Binder design against a KTSC domain-containing protein from Verrucomicrobiota bacterium

Target sequence: MNMYAHPVKLAAVDAEMFESVGYVDGSRSLFIKFRNAPALCFEKVPRFRYQGLLAAPRKDAYYKTFIKDQFIAKAVEFPAAG

Starting antibody Fv (chains H: and L:, each numbered sequentially; target residues take no prefix): VH: EVQLQQSGPELVQPGASVKISCKTSGYDFTSHWMHWVKQSHGKSLEWIGGILPGDGETSYKQSFKDKATLTVDKSSSTAYMELNSLTSEDSAVYYCATWNTTYWGQGTLVTVSA VL: DILLTQSPAILSVSPGERVSFSCRASQSIGFNLHWFQQRINGSPRLLIEYTAIPESGIPSRFSGSGSGTDFTLTINSVESEDIADYYCQQRDETSMTFGSGTKLEIK

The two are predicted to dock like this:
């Protein structure tokens, strides 16, 4: 399944709720693959929020504080991720 | 912390109008849709409509297009819903909710009595 | 227009039992199905979004599953504080639809 013209590169992360994240500069899209759940694409996310998520010592808390309630999301599918 | 605080209960006569407020804090009010939901006693939740405060764009469920009018005051981060030509069928609790429906106001009871 | 059909209207179970709530959409909505709890005199509380993503602070006994048109909310061991009405919802940026609800009663 290909929801975009090019695959999004996802980086593995150490978090309780999600397993990997990715970011596309051109569209300012932040992708989060949740454990045992669909991936979400967050729209219009500044790159520094992606960088902050990667750097955060408690990534689940960062997500809840700075991402979840600040940006519009939509569900996306990735092959065999889920 | 995101908070939505609604105006208090209203007791009104048939044929009147009522305007309910929803004051928001803790997020960028102008960038996100605000939605309104009706719940009649003992019944399900019914979406009324939404508004994007930044430019005033609205979307309404068809059955509410002639009943409800959504507006905002950007300077106070407050959304409003006006219900016109009230009948007993408009008696309900009305909620405002954020675009992702994570946060809801406490509800405003509107009672329309003969 | 998307219709959400919840069944059954009432579930009556004993504490500790596993219970499942059904929601069916009139057309495929992918994973865009969300679950709410509403206790008596309370505002709706988002439990699960996008089929299976739990909200922060939601007990782990709640889970969601499904895709397309058939969706399920499950409580794997019901507790007395779970007495409430449960609603499914689908939404996009500009509109939303709720199911008719299922009332959970504890014997």
């Amino acid at each position: 399944m290909n929801m975009y013209a090019h695959p999004v590169k996802l980086a593995a992360v150490d978090a309780e709720m999600f397993e990997s994240v990715g970011y596309v500069d051109g569209s300012r899209s932040l992708f989060i693959k949740f454990r045992n759940a669909p991936a979400l694409c967050f729209e219009k996310v500044p790159r520094f929020r992606y960088q902050g998520l990667l750097a955060a010592p408690r990534k689940d808390a960062y997500y809840k504080t700075f991402i979840k309630d600040q940006f519009i999301a939509k569900a996306v599918e990735f092959p065999a991720a889920g | 912390e995101v908070q939505l605080q609604q105006s208090g209960p209203e007791l009104v006569q048939p044929g009147a109008s009522v305007k309910i407020s929803c004051k928001t804090s803790g997020y960028d009010f102008t960038s996100h849709w605000m939605h309104w939901v009706k719940q009649s006693h003992g019944k399900s939740l019914e979406w009324i409509g939404g508004i994007l405060p930044g430019d005033g764009e609205t979307s309404y469920k068809q059955s509410f297009k002639d009943k409800a009018t959504l507006t905002v005051d950007k300077s106070s981060s407050t959304a409003y819903m006006e219900l016109n030509s009230l009948t007993s069928e408009d008696s309900a609790v009305y909620y405002c909710a954020t675009w992702n429906t994570t946060y809801w106001g406490q509800g405003t009871l509107v009672t329309v009595s003969a | 227009d998307i219709l959400l059909t919840q069944s059954p209207a009432i579930l009556s179970v004993s504490p500790g039992e596993r219970v499942s709530f059904s929601c069916r959409a009139s057309q495929s909505i992918g994973f865009n199905l969300h679950w709410f709890q509403q206790r008596i005199n309370g505002s709706p509380r988002l439990l699960i979004e996008y089929t299976a993503i739990p909200e922060s602070g939601i007990p782990s006994r709640f889970s969601g599953s499904g895709s397309g048109t058939d969706f399920t909310l499950t409580i794997n061991s019901v507790e007395s504080e779970d007495i409430a009405d449960y609603y499914c919802q689908q939404r996009d940026e500009t509109s939303m639809t709720f199911g008719s609800g299922t009332k959970l009663e504890i014997k």

All structures and changes in binding were computed, not measured.

Round 1. In the model, H:W99T with L:Y50F appeared to improve binding. H:W99 had rested against D69; the smaller threonine kept that contact, hydrogen-bonded to the D69 backbone and reached I72. L:F50 lost the tyrosine's hydrogen bond to the A73 backbone but still lay against L40, A73, K74 and A75, suggesting that the ring mattered more than the hydroxyl. Nearby, H:S31 engaged Q70 and H:W33 met I72, while H:N100 lost a hydrogen bond to D69. Both replacements were kept, their separate shares unknown, and the result became the parent sequence, the best design so far.

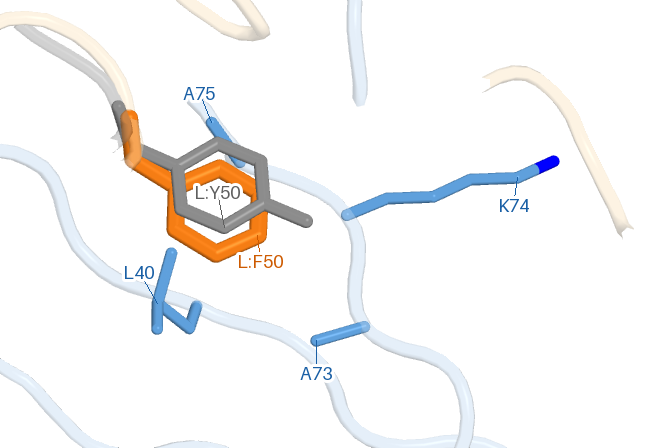
L:Y50F beside target L40, A73, K74 and A75, with the old side chain gray, the new one orange and target residues blue. Dashes in these pictures mark polar contacts in a single prediction; the text follows the consensus of the predictions, so the two can differ.

Round 2. With L:T94I, the binder was predicted to bind more tightly than the parent sequence. Threonine and isoleucine alike only grazed I72 from CDR-L3. A nonpolar side chain may suit that neighbor, but the contacts did not explain the gain. The replacement was carried forward.

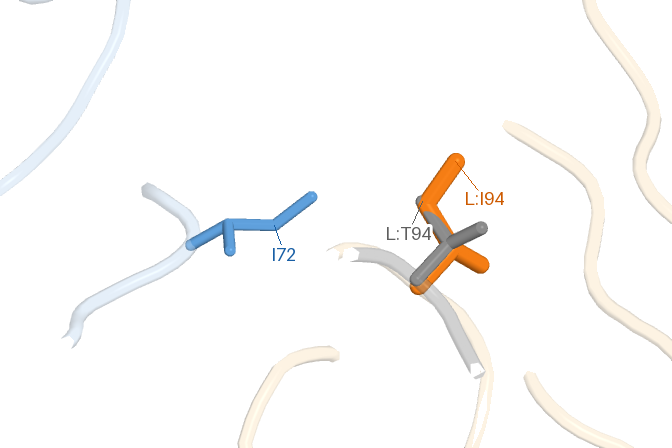
L:T94I near target I72.

Round 3. The binder was modified through H:H32D and H:T102L, and its predicted affinity fell sharply. H:H32 had hydrogen-bonded to the D69 backbone and touched D69 and Q70, while H:T102 had hydrogen-bonded to K68 and D69. The variant could not be placed reliably on the target. Aspartate may have been repelled by D69, and leucine lacks threonine's hydroxyl, so either could have been responsible. Neither was kept.

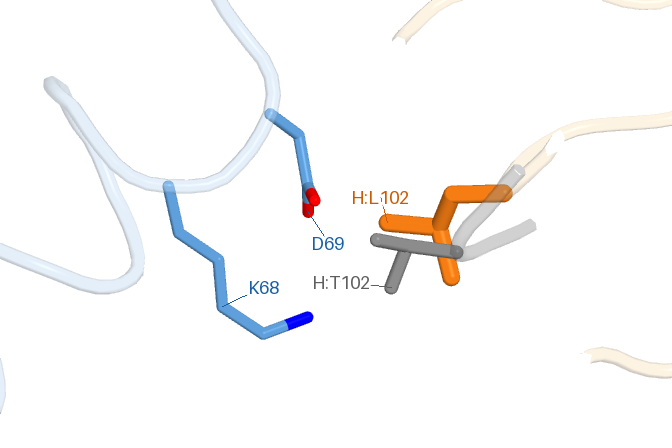
H:T102L with target K68 and D69.

Round 4. Computed affinity after L:N32V and L:S56T was greatly reduced, and no dependable binding geometry emerged. L:N32 had lain against A75 and hydrogen-bonded to its backbone, and L:S56 had hydrogen-bonded to K64. Threonine retains a hydroxyl whereas valine has no polar group, making L:N32V the likelier cause, though it was not tested alone. The parent sequence stood.

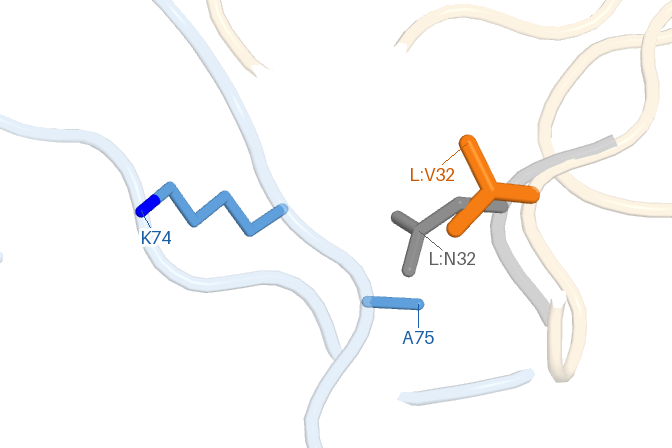
L:N32V with target K74 and A75.

Round 5. Introducing H:N100I lowered predicted binding severely. This CDR-H3 asparagine had hydrogen-bonded to the backbone of K68 and F71, while its own backbone bonded to D69. With isoleucine, the model found no convincing complex. The amide probably anchored CDR-H3 to exposed backbone in this target loop, which a branched hydrocarbon cannot do. The replacement was discarded.

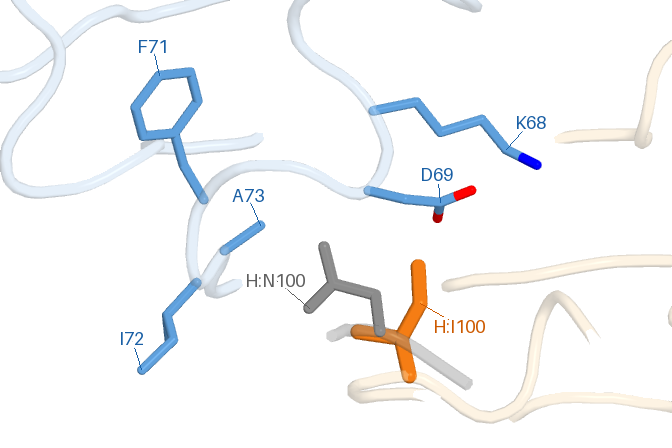
H:N100I with target K68, D69, F71, I72 and A73.

Round 6. For H:S31N with L:A52I, the model indicated impaired binding. H:N31 lost the serine's hydrogen bond to Q70 and only brushed that residue. L:I52 settled against A37 and P38, where alanine had scarcely reached P38. H:N100 gained a hydrogen bond to the A73 backbone, but H:T102 lost its bond to K68, and the contacts of H:H32 with D69 and L:I53 with F34 diminished. These losses may have outweighed the gains, and the pair was dropped.

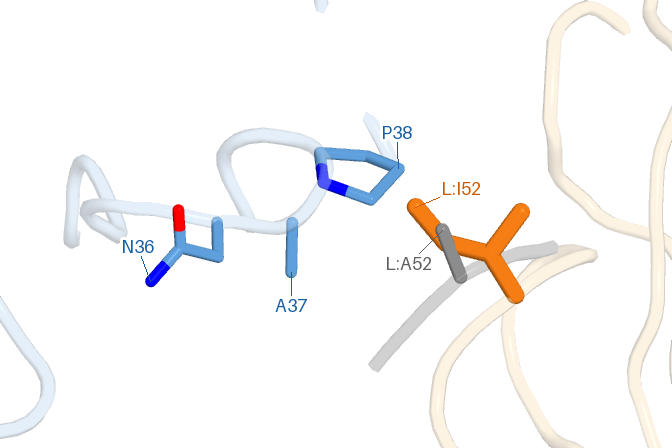
L:A52I with target N36, A37 and P38.

Round 7. H:H32S together with H:D55N appeared to leave the modelled binder better at binding. H:S32 exchanged the histidine's contacts, including its bond to the D69 backbone, for a hydrogen bond to Q70. Position H:55, in CDR-H2, made no consistent contact before or after. H:N100 gained a bond to the A73 backbone, although L:S56 lost its bond to K64 and H:S31 and H:T99 each lost some contact. The smaller serine may have let CDR-H3 seat better, but an effect of the removed charge could not be excluded. Both entered the parent sequence.

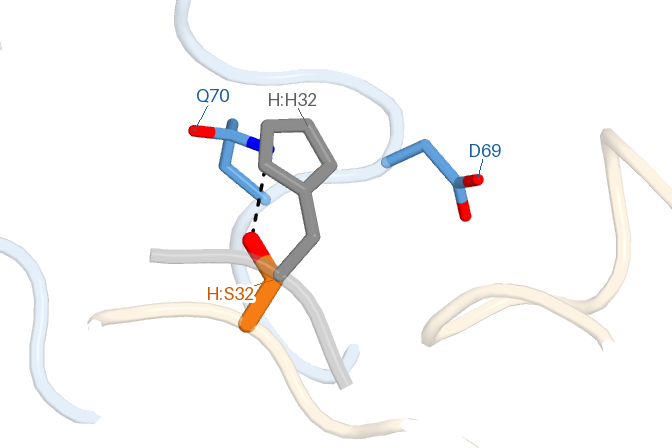
H:H32S with target D69 and Q70.

Round 8. The L:E93D variant was probably indistinguishable from the parent sequence in predicted binding. Both glutamate and aspartate sat close to the negatively charged E43, so shortening the side chain presumably left any repulsion in place. The replacement was not adopted.

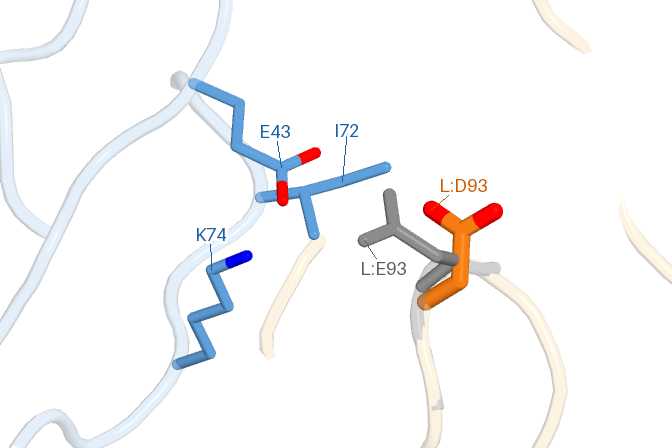
L:E93D with target E43, I72 and K74.

Round 9. H:Y27I and L:R91S were introduced together, and computed affinity fell. Position H:27 stayed at the fringe of Q70, and L:91 shifted from glancing contact with A73 to glancing contact with K74. Several contacts appeared, including a backbone hydrogen bond from L:D92 to K74, and L:E93 moved away from E43, but L:N32 no longer nestled against A75. The contacts offered no clear explanation, and neither replacement was retained.

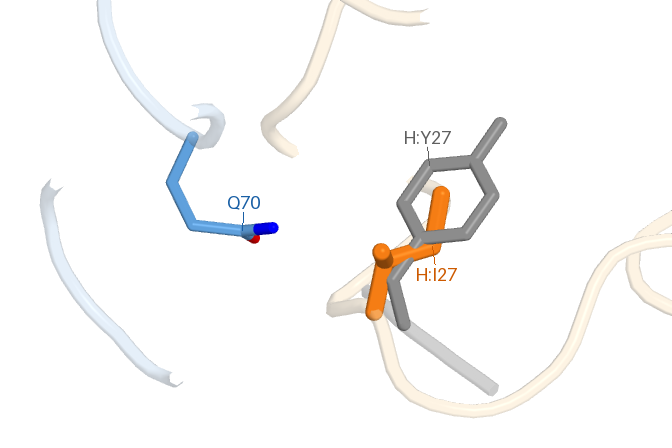
H:Y27I near target Q70.

Round 10. Predicted affinity after H:Y27F and H:Y103M was essentially unchanged. Old and new side chains only skimmed the target, H:27 at Q70 and H:103 at D69, while H:T99 added contact with Q70. Neither tyrosine hydroxyl seemed essential at these peripheral positions. The parent sequence was kept.

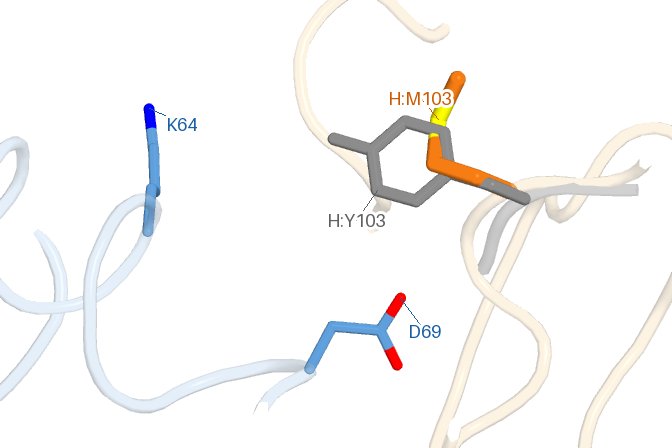
H:Y103M with target K64 and D69.

Round 11. Introducing H:S31K left predicted binding about the same. In this parent sequence H:S31 had only marginal contact with Q70, as did the lysine. The added positive charge found no partner, and the replacement was not kept.

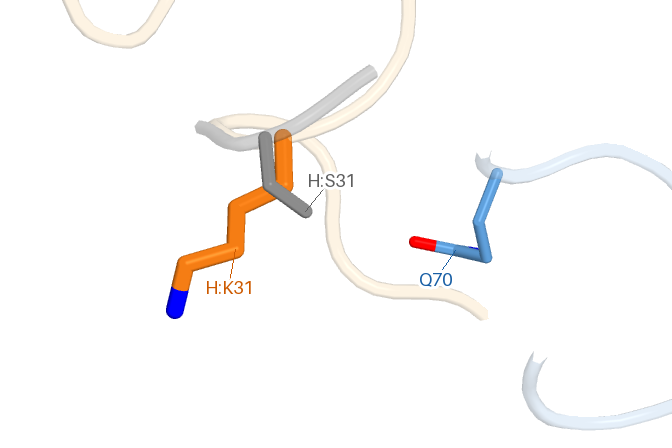
H:S31K near target Q70.

Round 12. With H:T99M and L:E93D, the model gave severely impaired binding. H:T99 had hydrogen-bonded to the D69 backbone and fitted against F71 and I72; methionine touched only D69. Hydrogen bonds from H:S32 to Q70, H:T98 to D69 and H:N100 to the K68 backbone vanished, and L:E49 and L:E55 came near the like-charged D69. L:D93 remained beside E43. Because L:E93D alone had been neutral, the methionine probably caused the loss by displacing the surrounding hydrogen-bond network. The variant was rejected.

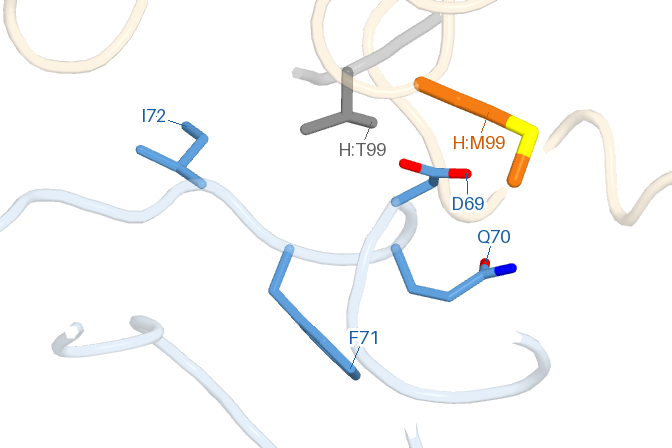
H:T99M with target D69, Q70, F71 and I72.

Round 13. In the model, H:Y27T with H:W33F appeared to weaken binding. Position H:27 remained marginal to Q70, but H:F33 did not maintain the tryptophan's contact with I72. H:S32 also lost its hydrogen bond to Q70, although H:T99 gained contact with D69 and Q70. The smaller ring may have been too short to reach I72, or the loss of the ring at H:27 may have unsettled CDR-H1. Neither was carried forward.

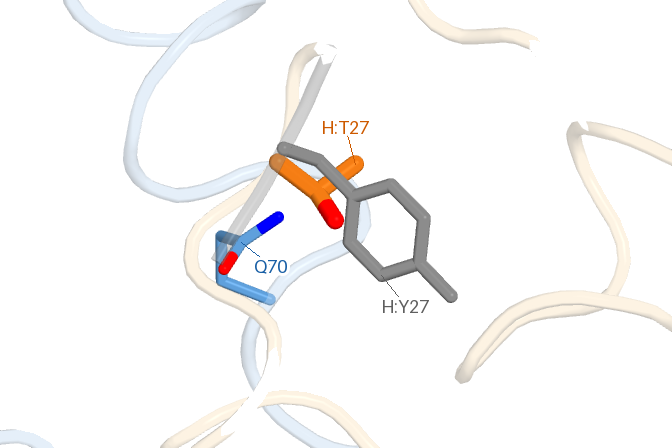
H:Y27T near target Q70.

Round 14. The combination of L:E49K and L:R91N was predicted to bind far more loosely than the parent sequence. The framework residue L:E49 had formed a salt bridge with K68, and lysine put a like charge there instead. H:T102 lost its bond to K68, and L:I53 left F34 and L40. L:N91 gained a hydrogen bond to the A73 backbone, which arginine had only grazed. The charge reversal was the most plausible cause, though not isolated, and both were discarded.

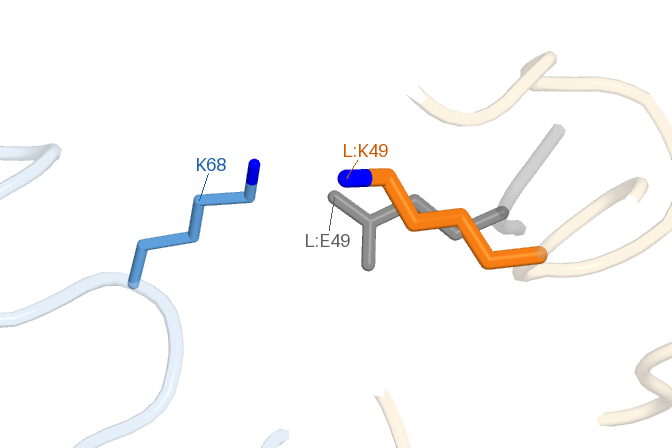
L:E49K facing target K68.

Round 15. The binder received H:N100K and L:N32G, and its computed affinity dropped steeply, with no trustworthy bound structure. H:N100 had hydrogen-bonded to the backbone of K68, F71 and A73, and L:N32 to that of A75. Neither lysine nor glycine can reproduce an amide's paired donor and acceptor. The result agreed with rounds 4 and 5 without apportioning the loss, and the parent sequence stood.

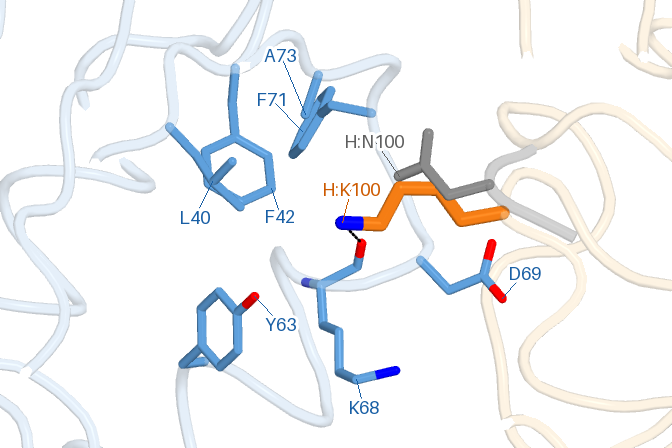
H:N100K with target L40, F42, Y63, K68, D69, F71 and A73.

Round 16. Predicted affinity after L:T51V and L:A52L was improved. Position L:51 had no stable target contact in either form. L:L52 covered A37 and P38, which alanine had left largely untouched, and H:T99 gained contact with Q70. Leucine plausibly suited this nonpolar patch. Isoleucine had reached the same residues in the weaker variant of round 6, however, so side-chain shape or the accompanying replacements also seemed to matter. Both joined the parent sequence.

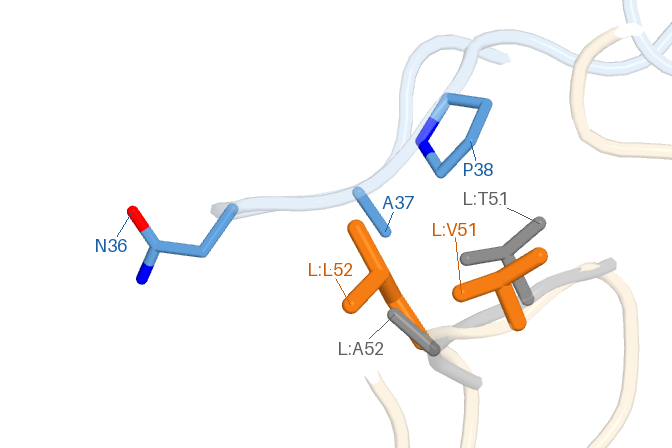
L:A52L and L:T51V with target N36, A37 and P38.

Round 17. Introducing L:S56E left computed binding effectively intact. The serine's hydrogen bond to K64, present again in this parent sequence, gave way to a salt bridge and close contact with the same helical residue. The cost of stripping water from the charges may have offset their attraction. The replacement was not adopted.

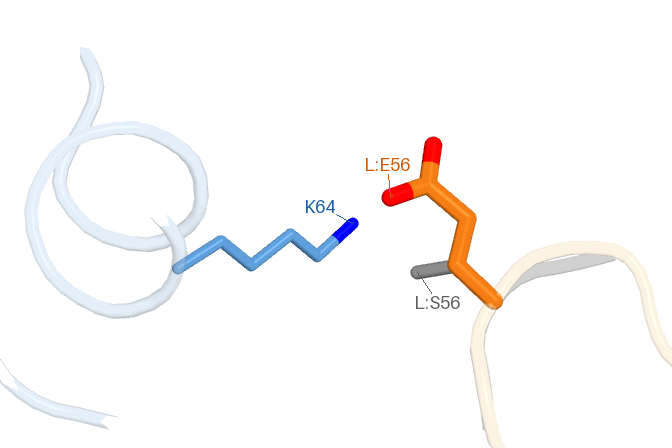
L:S56E facing target K64.

Round 18. For H:T99N with L:L52W, the model returned impaired binding. H:N99 touched D69 and hydrogen-bonded to the F71 backbone, but gave up the threonine's bond to the D69 backbone and its fit against Q70, F71 and I72. H:S32 lost its bond to Q70 and H:N100 its bond to A73, while L:F31 gained contact with A75 and E77. L:W52 met A37 and P38 as leucine had. The resemblance to round 12 pointed toward H:99, although the tryptophan may have contributed. Neither was kept.

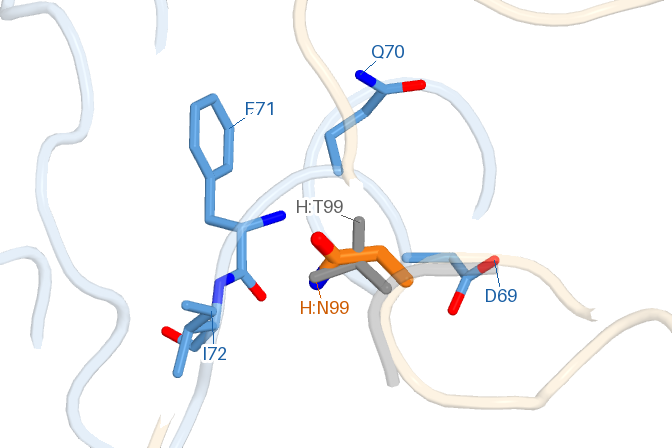
H:T99N with target D69, Q70, F71 and I72.

The best design was that of round 16, carrying H:H32S, H:D55N, H:W99T, L:Y50F, L:T51V, L:A52L and L:T94I. It was predicted to bind far better than the starting design, with a confidently modelled interface.

Final sequence: VH: EVQLQQSGPELVQPGASVKISCKTSGYDFTSSWMHWVKQSHGKSLEWIGGILPGNGETSYKQSFKDKATLTVDKSSSTAYMELNSLTSEDSAVYYCATTNTTYWGQGTLVTVSA VL: DILLTQSPAILSVSPGERVSFSCRASQSIGFNLHWFQQRINGSPRLLIEFVLIPESGIPSRFSGSGSGTDFTLTINSVESEDIADYYCQQRDEISMTFGSGTKLEIK

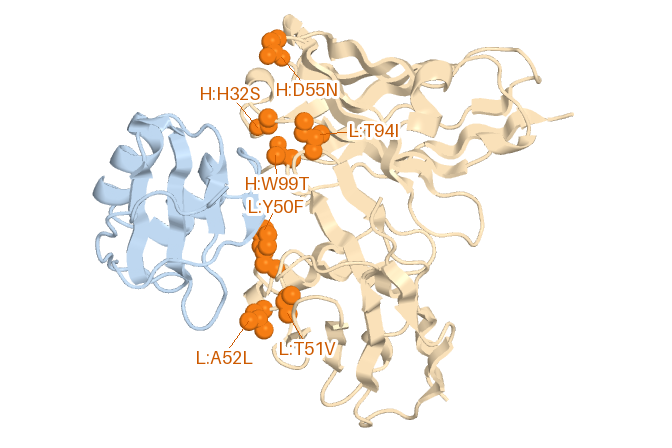
The final complex, with the target pale blue, the binder pale orange and side chains that differ from the start as orange spheres.

Overall, the predictions favored compact polar side chains against the target loop from K68 to I72: asparagine at H:100 for the exposed backbone, threonine at H:98, H:99 and H:102 around D69, and serine at H:32 for Q70. They also favored asparagine at L:32 for the A75 backbone and glutamate at L:49 and L:55 for K68. The nonpolar surface was best matched by L:F50 and L:I53 around L40, L:L52 over A37 and P38, and H:W33 against I72, with isoleucine preferred at L:94 for unclear reasons. H:31, H:103 and L:56 tolerated some change, as did H:27 when it stayed aromatic. Many of these preferences rested on paired replacements. The predictions argued most strongly against replacing H:N100 or L:N32, lengthening the side chain at H:99, and placing a positive charge opposite K68.